# Side-chain replacements in a nanobody against a helix-turn-helix protein

The nanobody covers a largely helical, acidic surface on a helix-turn-helix domain-containing protein from Actinomycetes. The site comprises two helical stretches and an adjoining loop, with hydrophobic side chains and an arginine among the carboxylates.

Target sequence: MGTAEKFRMFEDLDEDLPDLLVKLRGKASHKQVAEVAGVRPIRIRELESGVDHPENLKTLGKVLKAYRVRLGVALPTSGR

Starting nanobody: QVKLEESGGGLVQAGRSLRLSCAASEHLSSFSVMGWFRQAPGKERESVAVIFIGDGITSYADSVKGRFTISRDNAKKTLYLQMNSLKPEDTAVYYCAARLKRDPPGRSWGQGTQVTVSS

All structures and outcomes here come from computation, not measurement. Residues are numbered sequentially along each chain, without an antibody numbering scheme. Each mutant is compared with the parent, the best design up to that point.

## Phe52Tyr and Ile57Val

In the binder's CDR2, Phe52 rests against target Ile42 and Arg45, which binder Ile57 only grazes. With tyrosine and valine in these positions, predicted affinity falls steeply. The mutant cannot be placed reliably on the target, and the effects of the added hydroxyl and the shortened side chain cannot be separated.

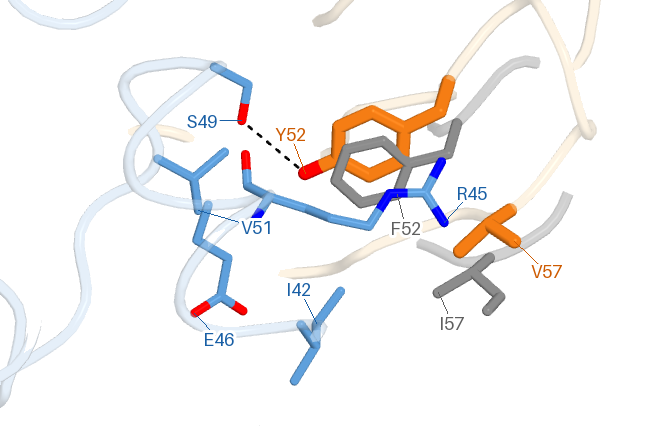
Phe52Tyr and Ile57Val near target Ile42, Arg45 and Ser49, with old side chains gray, new ones orange and target residues blue. Here and below, any dashes link polar atoms that lie close in one sampled model; a bond that most other predictions lack is treated as absent in the text.

## Asp55Asn

Binder Asp55, also in CDR2, forms a salt bridge with target Arg45. Replacing it with asparagine is predicted to weaken binding greatly. No dependable complex emerges, and because asparagine has nearly the shape of aspartate, the lost negative charge is the likely cause.

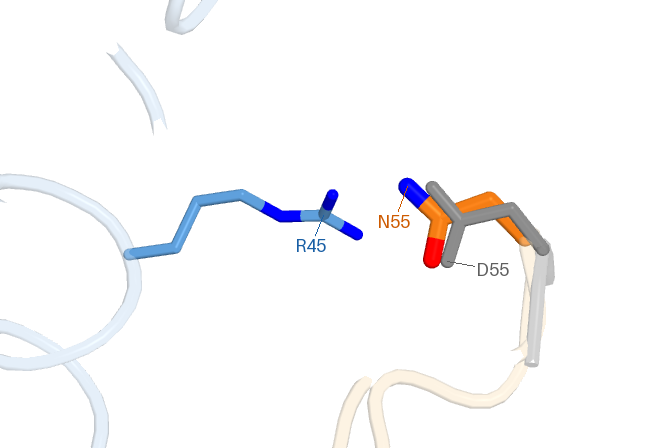
Asp55Asn overlaid on the parent's pose, beside target Arg45.

## Phe52Tyr and Ser59Trp

This mutant pairs tyrosine at binder position 52 with tryptophan in place of CDR2 Ser59, which touches and hydrogen-bonds to target Glu46. Predicted affinity falls far below the parent's, and the binding mode is uncertain. Tryptophan may crowd the interface, although the tyrosine could equally be responsible.

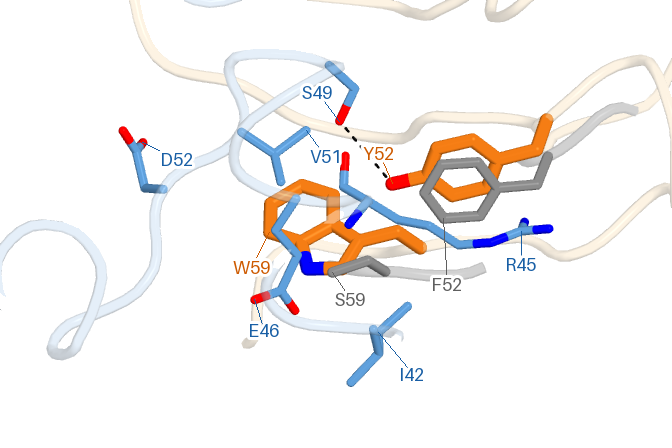
Phe52Tyr and Ser59Trp near target Ile42, Arg45, Glu46 and Val51.

## Ile57Gly and Arg99Tyr

The binder's peripheral Ile57 becomes glycine, and Arg99 in CDR3 becomes tyrosine. On the target, this arginine forms a salt bridge with Asp19, lies against Val22 and hydrogen-bonds to the Glu48 backbone. The pair is predicted to weaken binding severely and gives no reliable complex. Losing the arginine's contacts is a plausible cause, though glycine may also loosen CDR2.

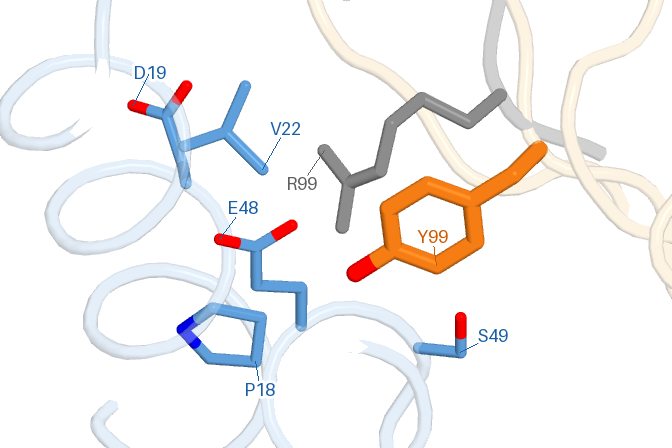
Arg99Tyr among target Asp19, Val22 and Glu48.

## Val33Phe and Pro105Ala

Binder Val33 in CDR1 contacts target Ser49, while Pro105 in CDR3 sits against target Val22. When they become phenylalanine and alanine, predicted affinity rises, and this mutant becomes the parent.

Phe33 keeps the Ser49 contact, Ala105 brushes target Asp19, and binder Pro104 takes over against Val22. Binder Trp109 loses its packing with target Glu15. The ring may fill space better, or CDR3 may settle more favorably, but neither replacement can be credited alone.

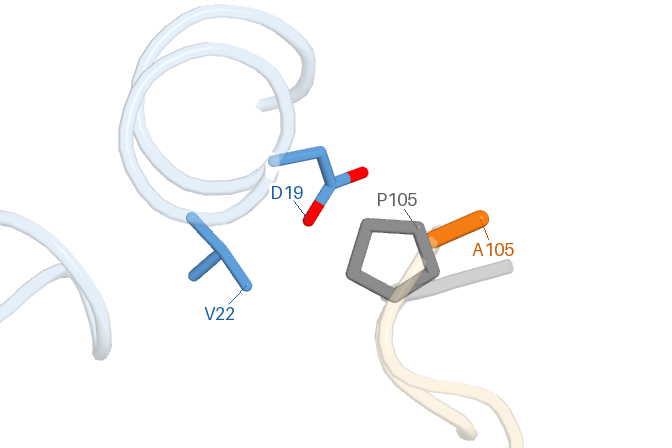
Pro105Ala beside target Asp19 and Val22.

## Gly106Arg

Gly106 in the binder's CDR3 makes only glancing contact with target Asp19. Arginine here is predicted to strengthen binding and is carried forward with Phe33 and Ala105.

The new side chain lies against Asp19, and binder Arg107 gains a backbone hydrogen bond to the same residue, while binder Ser59 loses its hydrogen bond to target Glu46. Closer packing and a positive charge near an acidic helix probably help, although Arg106 forms no modelled salt bridge.

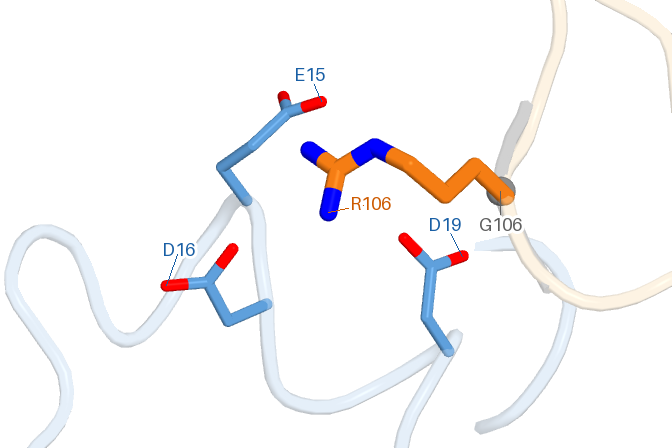
Gly106Arg near target Glu15, Asp16 and Asp19.

## Phe52Ile and Arg106Gln

In the new parent, binder Phe52 contacts target Ile42, Arg45 and Ser49, and binder Arg106 contacts target Asp19. Exchanging them for isoleucine and glutamine makes predicted affinity fall sharply. The mutant has no well-defined placement, which could reflect the missing ring, the missing charge or both.

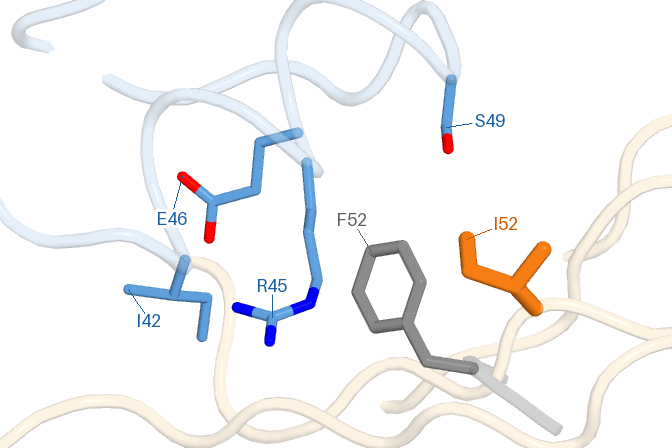
Phe52Ile facing target Ile42, Arg45 and Ser49.

## Phe52Trp

Tryptophan alone replaces binder Phe52 over target Ile42, Arg45 and Ser49. Predicted affinity is essentially unchanged, so the parent keeps phenylalanine. The indole retains those contacts, reaches target Glu46 and Val51 and hydrogen-bonds to Ser49, while binder Ser59 loses contact with Val51. The site appears to accept a larger aromatic group, but extra contacts need not bring a net gain.

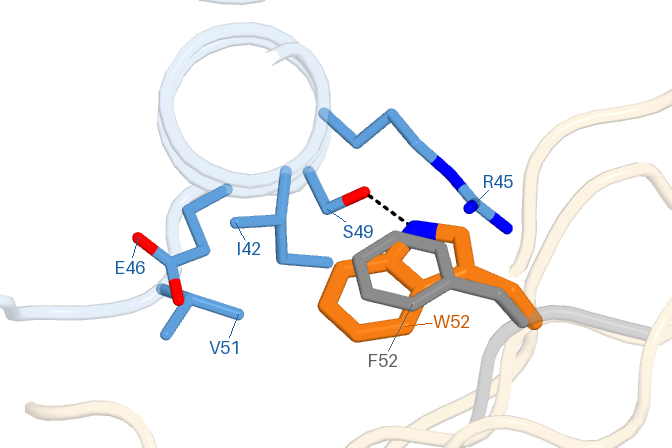
Phe52Trp among target Ile42, Arg45, Glu46, Ser49 and Val51.

## Phe52Ala and Ala105Asn

Binder Phe52, over the same target patch, is cut back to alanine, and Ala105, at the edge of target Asp19, becomes asparagine. A large fall in predicted affinity follows, with no trustworthy model of the complex. Removing the ring probably leaves a gap, although the asparagine may contribute.

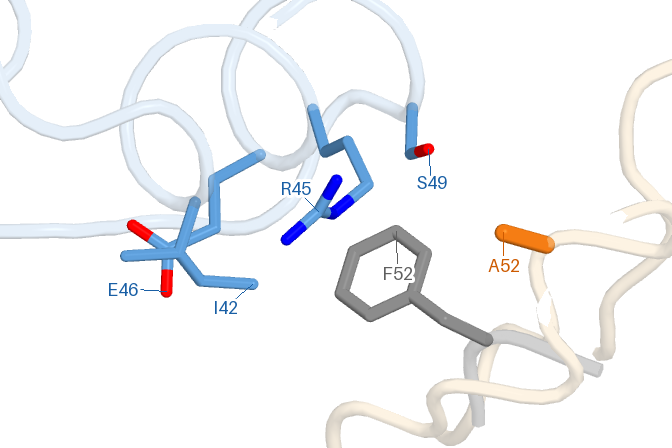
Phe52Ala facing target Ile42, Arg45 and Ser49.

## Arg99Tyr

Here the only replacement is tyrosine for binder Arg99, which links target Asp19, Val22 and the Glu48 backbone. It is predicted to weaken binding greatly, leaving the complex unresolved. The replacement is thus damaging even without Ile57Gly, presumably because a neutral ring cannot reproduce arginine's charged and polar contacts.

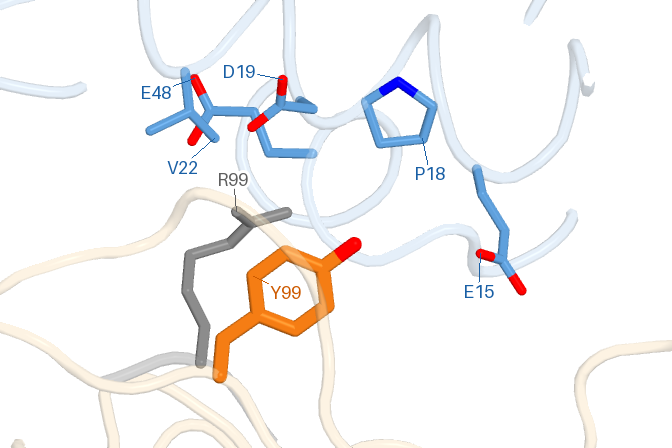
Arg99Tyr near target Glu15, Asp19, Val22 and Glu48.

## Asp55Gln and Arg99Leu

Binder Asp55 and Arg99 pair with target Arg45 and Asp19, respectively. With glutamine and leucine in their places, predicted affinity falls a long way. No convincing arrangement is found, consistent with removing a salt bridge from each of CDR2 and CDR3.

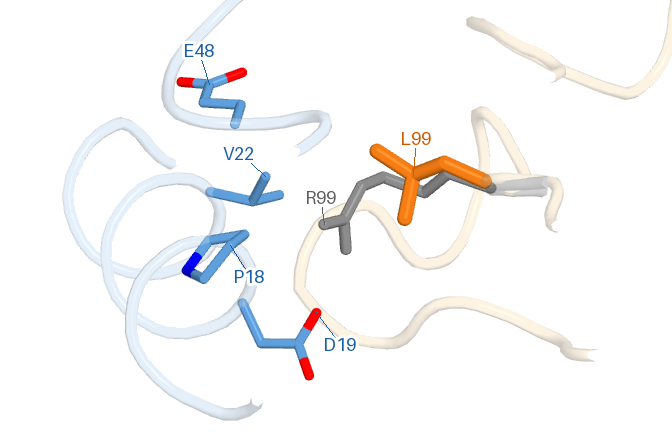
Arg99Leu overlaid on the parent's pose, near target Asp19, Val22 and Glu48.

## Ser59Thr and Arg99Lys

Threonine replaces binder Ser59, now against target Val51, and lysine replaces Arg99 between target Asp19, Val22 and Glu48. Together they are predicted to weaken binding markedly.

Thr59 only skims target Glu46 and Val51. Lys99 keeps the Asp19 salt bridge but loses Val22 and Glu48. Binder Arg107 gives up its contact with target Pro18 and its backbone hydrogen bond to Asp19. New contacts, from binder Arg106 to target Glu15 and a salt bridge from Arg107 to target Asp14, apparently do not compensate.

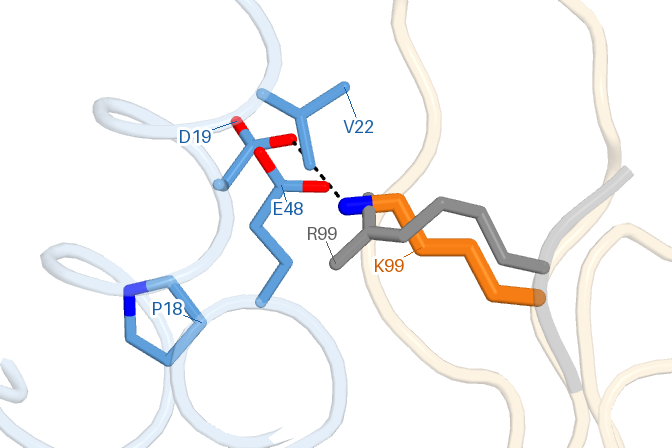
Arg99Lys beside target Pro18, Asp19, Val22 and Glu48.

## Val50Ile and Arg99Asn

Binder Val50 in CDR2, which touches target Val51, becomes isoleucine, while Arg99, the partner of target Asp19, becomes asparagine. Predicted affinity falls heavily, and the mutant's position is uncertain. Asparagine probably lacks the necessary reach and charge, and the isoleucine's own effect is unknown.

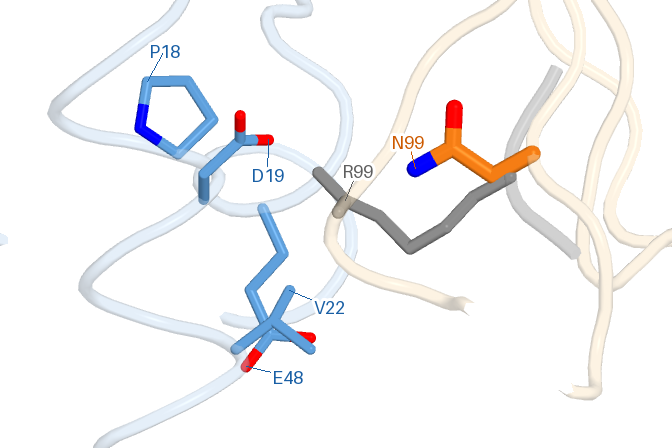
Arg99Asn near target Asp19, Val22 and Glu48.

## Asp55His

Histidine takes the place of binder Asp55 opposite target Arg45. This is predicted to weaken binding drastically and yields no credible complex. Like asparagine, histidine offers no negative charge, supporting the inference that hydrogen-bonding ability alone is insufficient here.

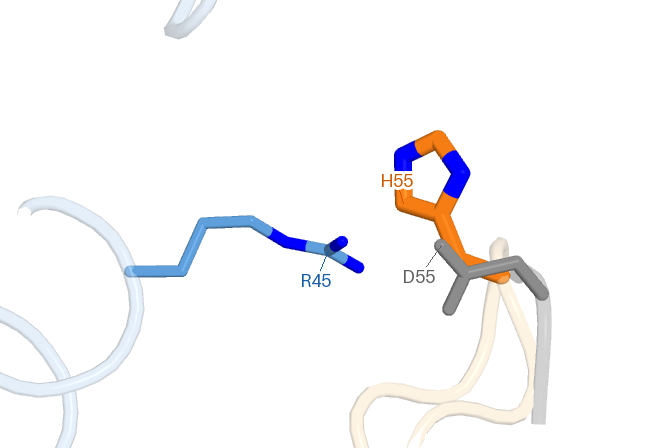
Asp55His overlaid on the parent's pose, beside target Arg45.

## Arg107Ile

Arg107 in the binder's CDR3 forms a salt bridge with target Glu15 and hydrogen-bonds to the backbones of Glu15 and Ser49. It also touches target Pro18 and makes a backbone hydrogen bond to Asp19. With isoleucine here, predicted affinity falls steeply and no reliable placement remains. A short, nonpolar side chain presumably cannot tie the two helical stretches together.

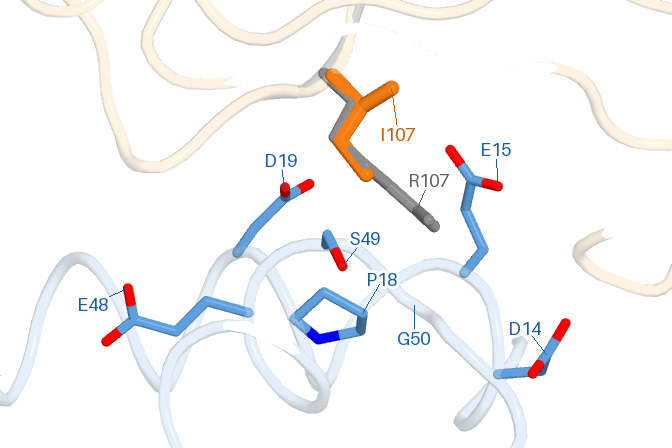
Arg107Ile overlaid on the parent's pose, among target Glu15, Pro18, Asp19 and Ser49.

## Arg99Lys

Lysine alone replaces binder Arg99, which contacts target Asp19, Val22 and Glu48. The mutant is predicted to weaken binding greatly, even with Ser59 intact.

The Asp19 salt bridge survives, but the Val22 and Glu48 contacts disappear, and binder Arg107 again loses Pro18 and its backbone bond to Asp19. Binder Ser59 trades target Val51 for a hydrogen bond to Glu46. Beyond charge, position 99 seems to need arginine's length and broad guanidinium group.

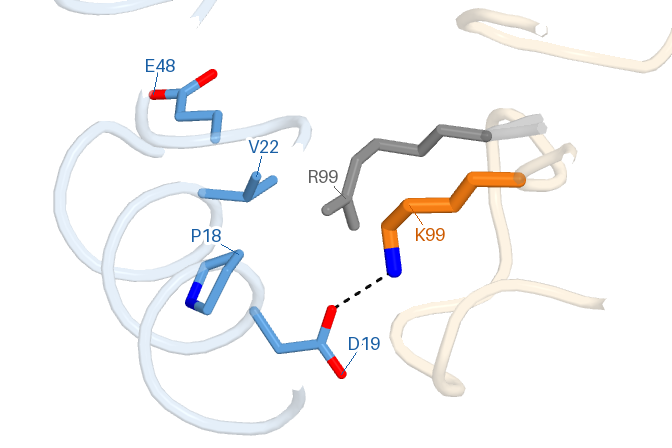
Arg99Lys among target Pro18, Asp19, Val22 and Glu48.

## Val33Phe, Pro105Ala and Gly106Arg together

The best design carries these three replacements, and its predicted affinity is far above that of the starting nanobody.

Final sequence: QVKLEESGGGLVQAGRSLRLSCAASEHLSSFSFMGWFRQAPGKERESVAVIFIGDGITSYADSVKGRFTISRDNAKKTLYLQMNSLKPEDTAVYYCAARLKRDPARRSWGQGTQVTVSS

Its interface is modelled with confidence and extends into the framework. Binder Phe37 contacts target Gly50, and binder Ser47 touches target Val51 and hydrogen-bonds to Asp52. Target Glu15 receives a hydrogen bond from binder Trp109 and a salt bridge from the binder's own Arg45.

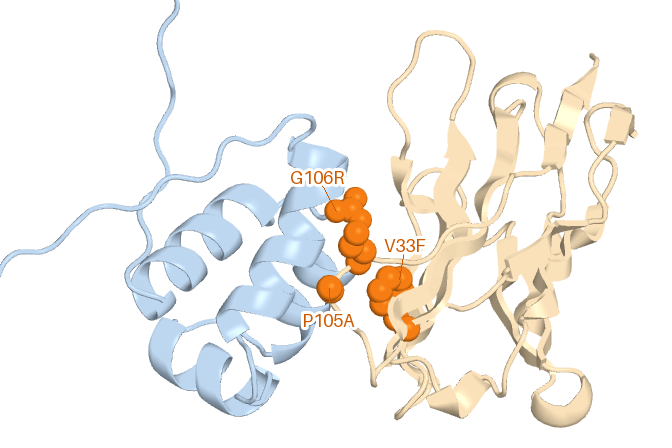
The final complex, with the target pale blue, the binder pale orange and the side chains of Val33Phe, Pro105Ala and Gly106Arg as orange spheres.

The predictions favor a binder with arginines at positions 99 and 107, each joining a carboxylate on one target helix to backbone on the other, and with aspartate at 55 opposite target Arg45. Position 52 suits phenylalanine or tryptophan over target Ile42, Arg45 and Ser49. Arginine at 106 beside target Asp19 is also favored, as is Phe33 together with Ala105.

They disfavor neutral residues at 55, isoleucine at 107 and every tested departure from Arg99, even lysine. Tyrosine, isoleucine and alanine at 52 also warrant caution, although each appears only alongside another replacement.